# Reading the interface between a nanobody and a superinfection exclusion protein

The target is a superinfection exclusion protein from Alkanindiges hydrocarboniclasticus, or possibly one domain of it.

Target sequence: MTGSKPDNNTAINNQAGNFKNPLRVWWIPQFPMDEPFYVAVNTVEEGRLIMDTLAKYDIFQFENRIKPDYSNAGGLEEFEDGEWHEWQNEEGDTIDDLLRAEAGV

The binder is a nanobody of 118 residues. Both chains are numbered sequentially, without an antibody numbering scheme.

Starting design: EVQLVESGGGLVQAGGSLRLSCAASGSNFKIAMSRWYRQAPGKQRELVASISKSGITNYVDSVKGRFTISRDNAENTLYLQMNSLKPEDTAVYYCWDLIRSKRLKIYWGQGTQVTVSS

Predicted complex (target, then binder):
């Protein structure tokens, strides 16, 4: 079971007739899972907020002994041409690349 | 379409070493992240170590300094070097790969038994 938002292969039409492909965050916590946890988002900024929140919550759970450790991975995907692909900006940067640049690393 | 094949398990005396391997085979795929899990009798499967796409490693406290996770990207093979083994390391060890091909998917190995005798 994918846990993704329903497959709508039609790009979402916006105000100026510009199409915007669906976006989702994928997230994998340290526990064994068969599929990623997905969160549909409307913008890259929403995706960054969700990823940041998930990371902070994982750290909170670890620090309060709710779970034994944290070793998480996540990213942003874009639905295009019938498939989910890693999202990249016009320069080819992934969301991870942008987050690293902001952190100064 | 992608298969994971584990090897390297077995019986070893305490203080000994083992090296586990997990080879990923198939076509047109990239490994996004790899992990080793283990499951001792009567316990839940637990994380042992992880390695990111860029090579950043993490370990649970109980194995730090004794175990080393690594990956040969040319051979798509994940390794776990286990040194200074203790009886409490006895478990079935599973490799786990997050793999992107047409989609992002999690693959599990079938497991390899590690038994550490005192």
């Amino acid at each position: 079971m994918t846990g993704s938002k329903p497959d709508n292969n039609t790009a979402i039409n916006n105000q100026a007739g510009n199409f915007k492909n669906p976006l989702r965050v994928w997230w994998i916590p340290q526990f064994p899972m068969d599929e990623p946890f997905y969160v549909a988002v409307n913008t890259v900024e929403e995706g960054r907020l969700i990823m940041d929140t998930l990371a902070k919550y994982d750290i909170f759970q670890f620090e309060n002994r709710i779970k034994p450790d944290y070793s998480n991975a996540g990213g942003l995907e874009e639905f295009e041409d019938g498939e989910w692909h890693e999202w990249q900006n016009e320069e080819g940067d992934t969301i991870d690349d942008l987050l690293r640049a902001e952190a100064g690393v | 379409e992608v298969q994971l094949v584990e090897s390297g398990g077995g019986l070893v005396q305490a203080g000994g070493s083992l090296r586990l391997s997990c080879a990923a085979s198939g076509s047109n795929f990239k490994i996004a992240m790899s992990r080793w899990y283990r499951q001792a009798p009567g316990k839940q499967r637990e994380l042992v170590a992880s390695i990111s796409k860029s090579g950043i490693t993490n370990y649970v406290d109980s194995v730090k300094g004794r175990f080393t996770i690594s990956r040969d990207n040319a051979e798509n093979t994940l390794y776990l070097q286990m040194n200074s083994l203790k009886p409490e390391d006895t478990a079935v060890y599973y490799c786990w790969d997050l793999i992107r091909s047409k989609r992002l998917k999690i693959y599990w190995g079938q497991g390899t038994q590690v038994t550490v005798s005192s």

The site on the target takes in a strand and loop running from Trp26 to Pro36, a stretch from Asp69 to Ala73, strands carrying Glu77 and Glu83 to Glu86, and a helix carrying Asp96, Asp97 and Arg100. Every structure and outcome here is a computed prediction, and none has been measured. Each mutant is made from the working design, the best one so far, and compared with it.

## R35K

Is the binder predicted to bind the target better with R35K? No, worse. The binder's Arg35, in CDR1, hydrogen-bonds to the backbone of target Pro29 and Ser71. With lysine, no reliable complex emerges. The positive charge survives, so the likely loss is arginine's broad guanidinium group, which can bridge separate backbone carbonyls. Arg35 stays.

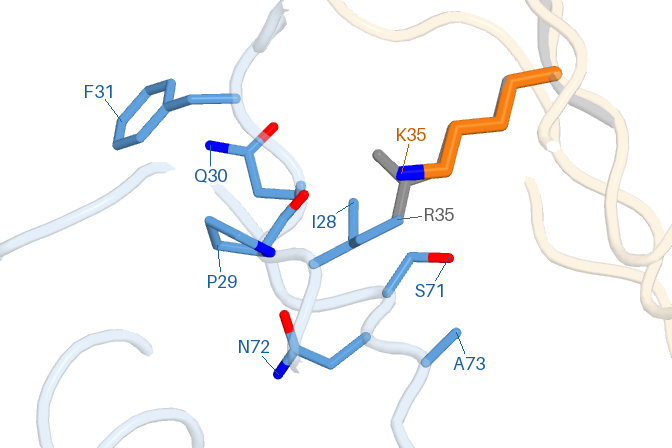
R35K is overlaid on the earlier pose near target Pro29 and Ser71, with the old side chain gray, the new one orange and target residues blue. Each close-up shows one of several predicted models, with close polar atoms joined by dashes; the description keeps to bonds found in a majority of the models.

## L98V

Does L98V impair predicted binding? No, binding is left about the same. The binder's Leu98, in CDR3, rests against target Trp26 and Ile28, and valine reaches both as well. This hydrophobic patch apparently accepts a smaller nonpolar side chain. With no gain, the working design keeps leucine.

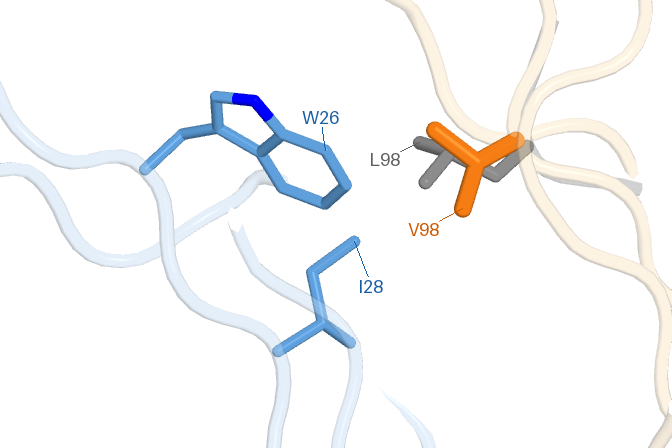
L98V is shown beside target Trp26 and Ile28.

## A32L+S54H

Suppose we introduce A32L+S54H. Is binding predicted to drop? No, it is predicted to rise. In the binder's CDR1, Ala32 has no lasting contact, whereas leucine reaches target Trp26. In CDR2, Ser54 only grazes target Arg100, whereas histidine lies against it. The binder's Arg35 loses its hydrogen bond to the Ser71 backbone.

Both larger side chains plausibly fill empty space, but we cannot divide the credit between them. Both enter the working design.

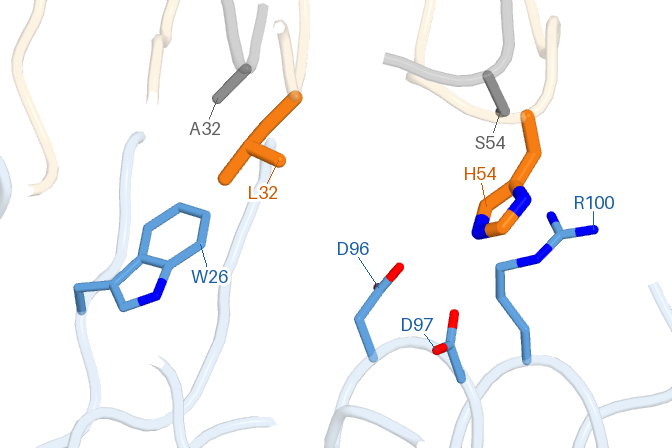
A32L+S54H is shown with target Trp26, Asp96, Asp97 and Arg100.

## L98D

Could we call L98D a favourable change? No, it is predicted to be strongly unfavourable. The binder's Leu98 covers target Trp26 and Ile28, and with aspartate the complex has no dependable pose. Burying a carboxylate against nonpolar groups strips away its water without supplying a partner, which would explain why valine is tolerated and aspartate is not. We discard the mutant.

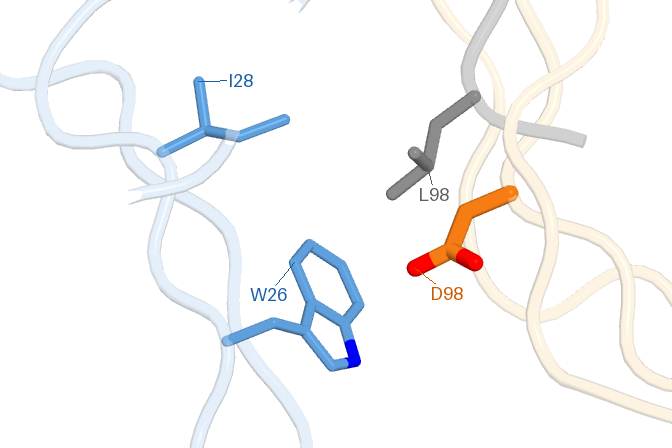
L98D is shown with target Trp26 and Ile28.

## N58L

Should we expect better binding with N58L? No, about the same. The binder's Asn58, in CDR2, hydrogen-bonds to the backbone of target Tyr70. Leucine cannot make that bond, but it settles against target Ser71, and the exchange seems roughly even. Asn58 remains.

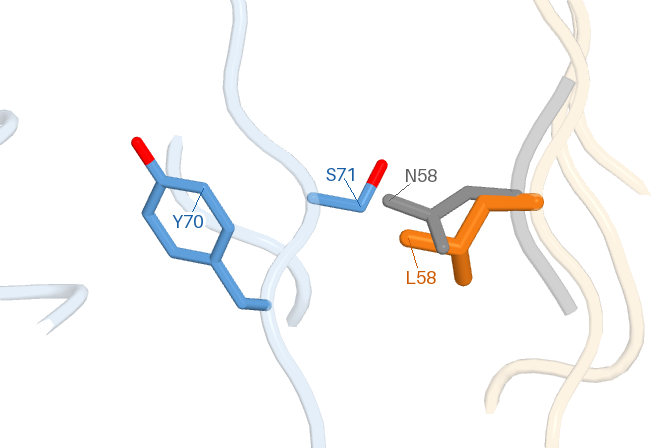
N58L is shown near target Tyr70 and Ser71.

## L104M

Does L104M weaken binding in the prediction? Yes, it does. The binder's Leu104, in CDR3, leans on target Trp26. Methionine keeps that contact and also reaches target Glu77, so touching more residues is no guarantee of improvement. The contacts leave the decline unexplained, although a flexible chain may cost more to hold in place than a compact one. We keep leucine.

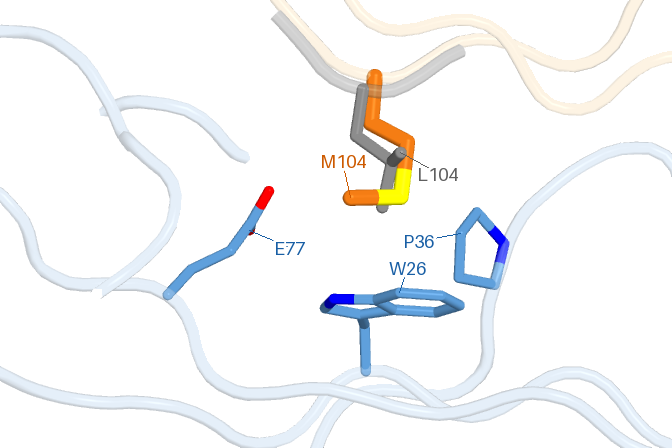
L104M is shown among target Trp26, Pro36 and Glu77.

## K102V

If we make K102V, is binding predicted to fall? Yes, it is. The binder's Lys102, in CDR3, merely brushes target Trp84, yet the valine mutant finds no trustworthy pose. So faint a contact does not account for the result. Perhaps the charge helps near this acidic surface, or valine disturbs the loop. Lys102 is retained.

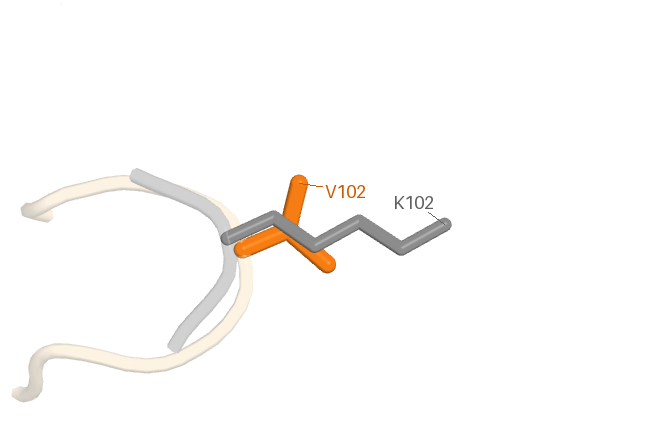
K102V is overlaid on the earlier pose, with no target residue near enough to be drawn.

## L98V with Leu32 and His54 present

Is L98V a favourable change in this background? Yes, the prediction is favourable. Valine again meets target Trp26 and Ile28, just as leucine does. The differences lie elsewhere: the binder's Met33 now touches target Asn72, and its Lys102 touches target Glu83.

The shorter side chain may let the binder seat itself a little differently. Since this mutation was neutral before A32L+S54H, its value appears to depend on the surrounding residues. Val98 joins the working design.

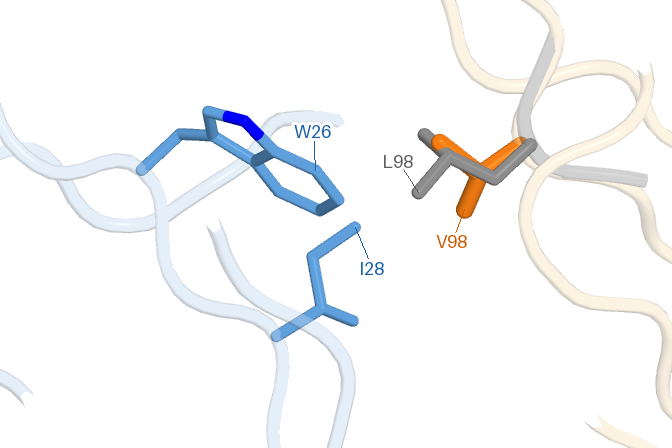
L98V is shown against target Trp26 and Ile28.

## R35I

Is the binder expected to bind better with R35I? No, worse. In the current working design, Arg35 hydrogen-bonds to the backbone of target Ile28, Pro29 and Ser71. Isoleucine has no side-chain donor and holds no persistent contact. The binder's Met33 picks up target Ser71, while its Val60 leaves target Asp69. Losing the backbone bonds is the likeliest cause, and arginine stays.

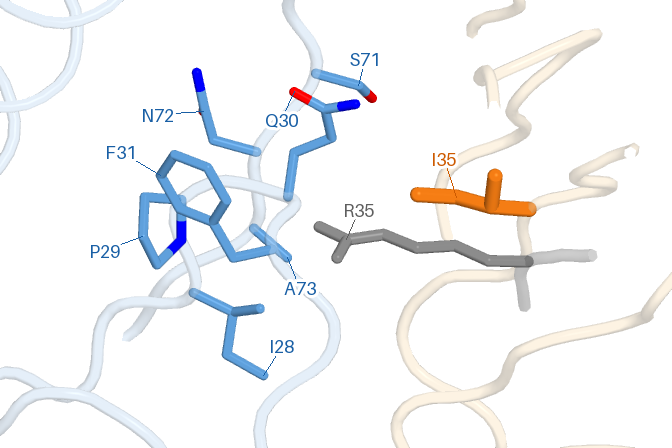
R35I is shown near target Ile28, Pro29 and Ser71.

## N58S+L104F

Does N58S+L104F impair predicted binding? Yes, severely. Beforehand, the binder's Asn58 bonds to the backbone of target Tyr70 and its Leu104 sits on target Trp26. Afterwards, there is no credible pose to inspect. Serine may be too short for the bond, or phenylalanine too bulky for the space, but neither is tested alone. We take neither forward.

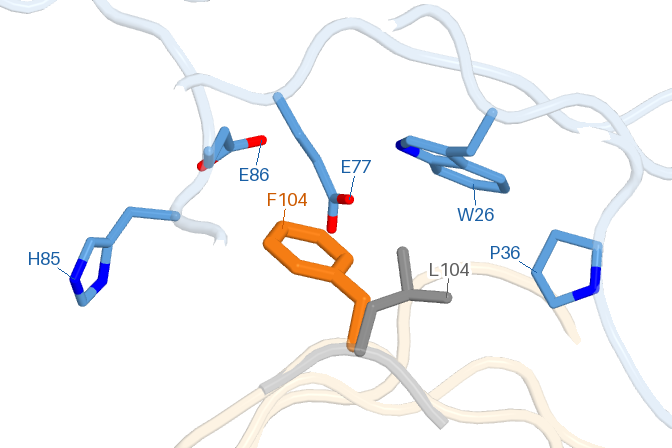
L104F is overlaid on the earlier pose near target Trp26, Pro36, Glu77, His85 and Glu86.

## R103S

Imagine introducing R103S. Is binding predicted to drop? No, it is predicted to stay level. The binder's Arg103, in CDR3, only skims target Glu83, and serine makes no regular contact. The neighbouring Lys102 also loses its contact with Glu83, at no evident cost. Not every positive charge on this loop seems to be needed. The working design is unchanged.

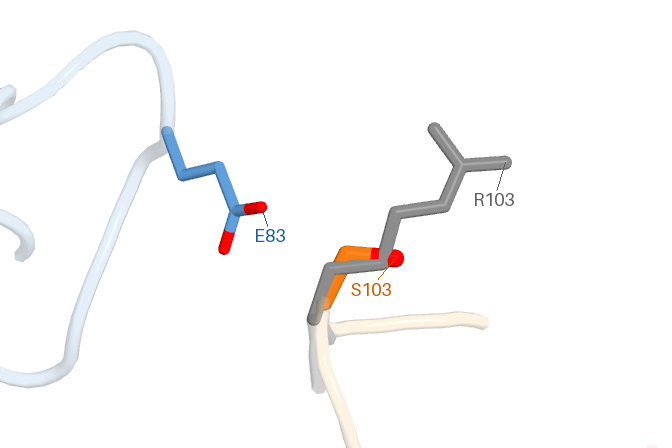
R103S is shown near target Glu83.

## I106R

Would you count I106R as favourable? The prediction is that it is very unfavourable. The binder's Ile106, in CDR3, nestles among target Ile28, Asp34, Glu35 and Pro36. With arginine, no convincing complex forms.

The acidic neighbours might seem to invite a positive charge. However, isoleucine is making close-packed contacts, including those with nonpolar Ile28 and Pro36, and a long charged side chain probably cannot fit the same way. Ile106 stays.

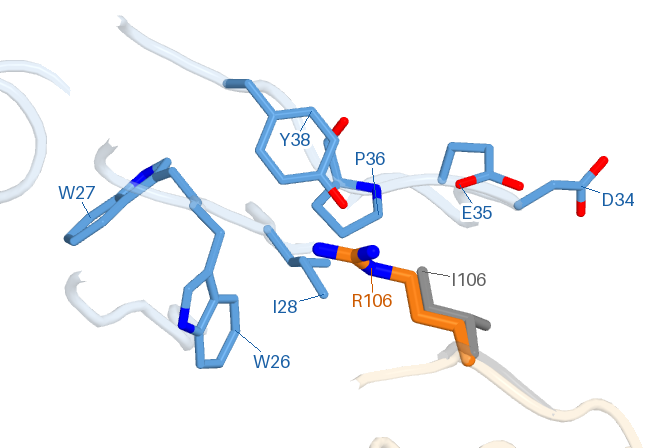
I106R is overlaid on the earlier pose among target Ile28, Asp34, Glu35 and Pro36.

## R35E

Does R35E give better predicted binding? No, far worse. The binder's Arg35 bonds to the backbone of target Ile28, Pro29 and Ser71, while glutamate scarcely reaches Gln30 and Ser71. A carboxylate cannot donate hydrogen bonds to carbonyls and probably repels them.

The effects spread. The binder's Ile106 gains target Met33, but its Arg45 leaves Pro32, its Val60 leaves Asp69, and its His54 loses a hydrogen bond to target Arg100. The mutant is set aside.

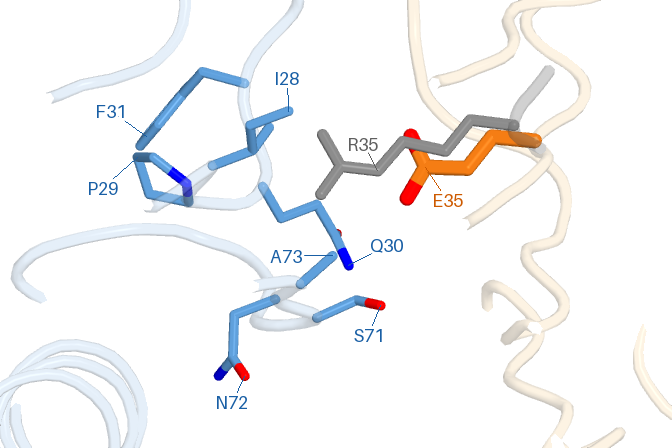
R35E is shown near target Ile28, Pro29, Gln30 and Ser71.

## M33A

Does M33A harm binding? No, it is predicted to improve it. The binder's Met33, in CDR1, presses against target Asn72 and Ala73, whereas alanine makes only a glancing contact with Ala73. The contacts alone do not explain the gain. Methionine may have been crowding the surface, or paying to immobilise its flexible chain. Ala33 goes into the working design.

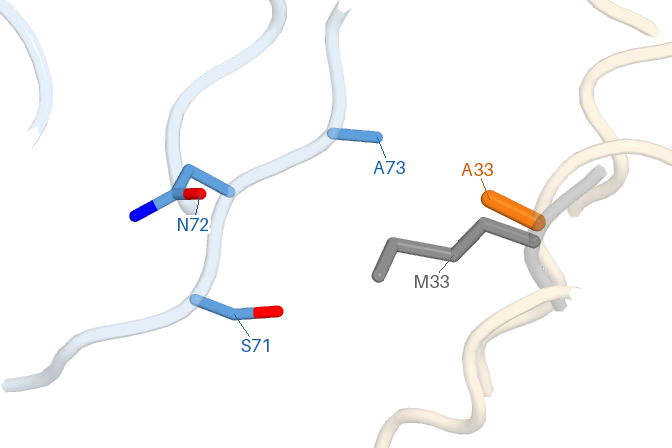
M33A is shown beside target Ser71, Asn72 and Ala73.

## I106L

Assume we make I106L. Is binding predicted to decline? Yes, it is. At this CDR3 position, leucine touches the same target residues as isoleucine: Ile28, Asp34, Glu35 and Pro36. But the binder's nearby Trp108 loses its hydrogen bond to Asp34. Moving the side chain's branch point may shift the local fit, suggesting that shape matters as well as hydrophobicity. We keep isoleucine.

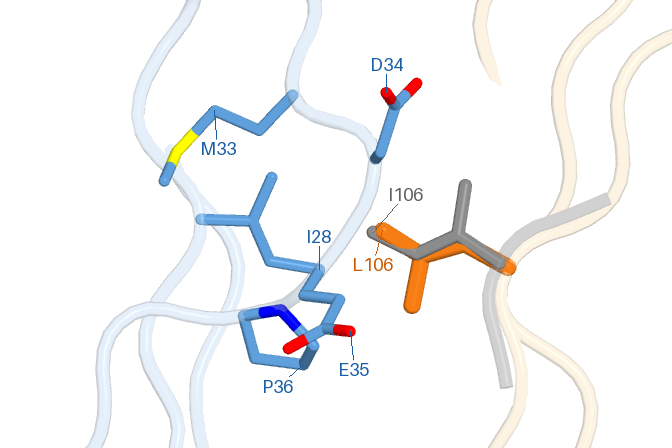
I106L is shown among target Ile28, Met33, Asp34, Glu35 and Pro36.

## R35I with Ala33 present

Is R35I favourable in this setting? No, it is predicted to be highly unfavourable. The binder's Arg35 now bonds to the backbone of target Ile28 and Pro29, and isoleucine exchanges those bonds for contact with Phe31. The binder's Leu47 and Val60 both lose target Asp69, and its Asn58 loses the bond to the Tyr70 backbone. Arginine seems to help position this whole face of the binder, and it remains.

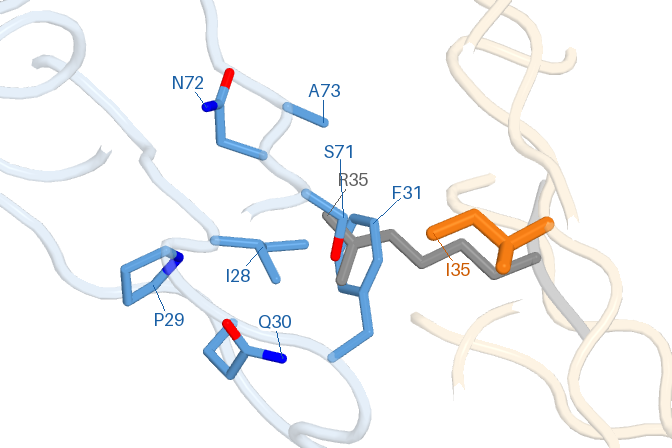
R35I is shown near target Ile28, Pro29 and Phe31.

## H54W

Is the binder predicted to bind better with H54W? Yes, better. The binder's His54, in CDR2, hydrogen-bonds to target Asp96 and rests on target Arg100. Tryptophan spreads across Asp96, Asp97 and Arg100 and hydrogen-bonds to Asp97. Beside it, the binder's Lys53 gains a salt bridge with Asp97 and gives up one with Glu86.

The larger ring probably covers the helix more fully while still offering an NH donor. Trp54 is carried forward.

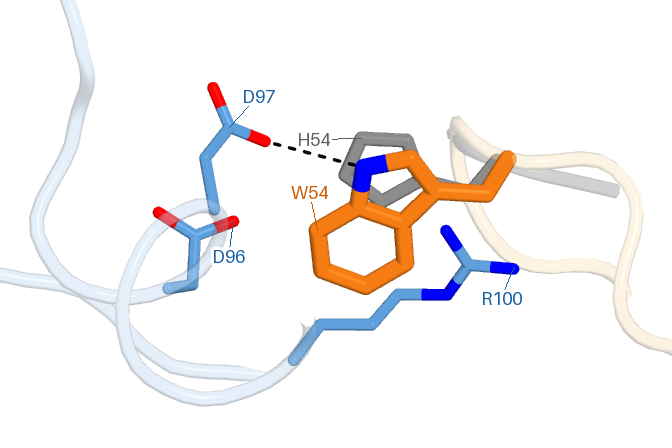
H54W is shown against target Asp96, Asp97 and Arg100.

## The resulting design

The best design overall carries A32L+M33A+S54W+L98V relative to the start. It is predicted to bind far better than the starting nanobody, and its interface is modelled with confidence.

Final design: EVQLVESGGGLVQAGGSLRLSCAASGSNFKILASRWYRQAPGKQRELVASISKWGITNYVDSVKGRFTISRDNAENTLYLQMNSLKPEDTAVYYCWDVIRSKRLKIYWGQGTQVTVSS

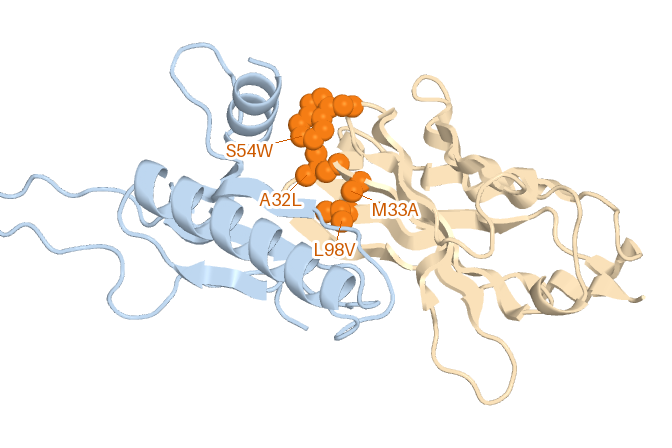
The whole final complex is shown with the target pale blue, the binder pale orange and the side chains that differ from the start as orange spheres.

## What this target wants from a binder

The predictions favor arginine at binder position 35, donating hydrogen bonds to the target backbone at Ile28 and Pro29. Lysine, isoleucine and glutamate all fall short.

Around target Trp26 and Ile28, they favor well-fitted aliphatic side chains: valine at binder position 98, leucine at 104 and isoleucine at 106. Leucine at 32 also covers Trp26, though its contribution is never isolated. Against the target helix, they favor tryptophan at 54, with Lys53 pairing with Asp96 and Asp97. At binder position 33, small alanine does better than methionine.

The modelled interface also draws on the binder's Tyr37, Trp96 and Trp108 along the target loop, and on its Arg100 paired with target Glu77, although no mutant tests these. Lys102 is preferred to valine, while position 103 tolerates serine and position 58 tolerates leucine.

The predictions argue against aspartate at 98, arginine at 106 and the pair N58S+L104F. They also caution against assuming that a similar side chain will do, since R35K, L104M and I106L each weaken predicted binding.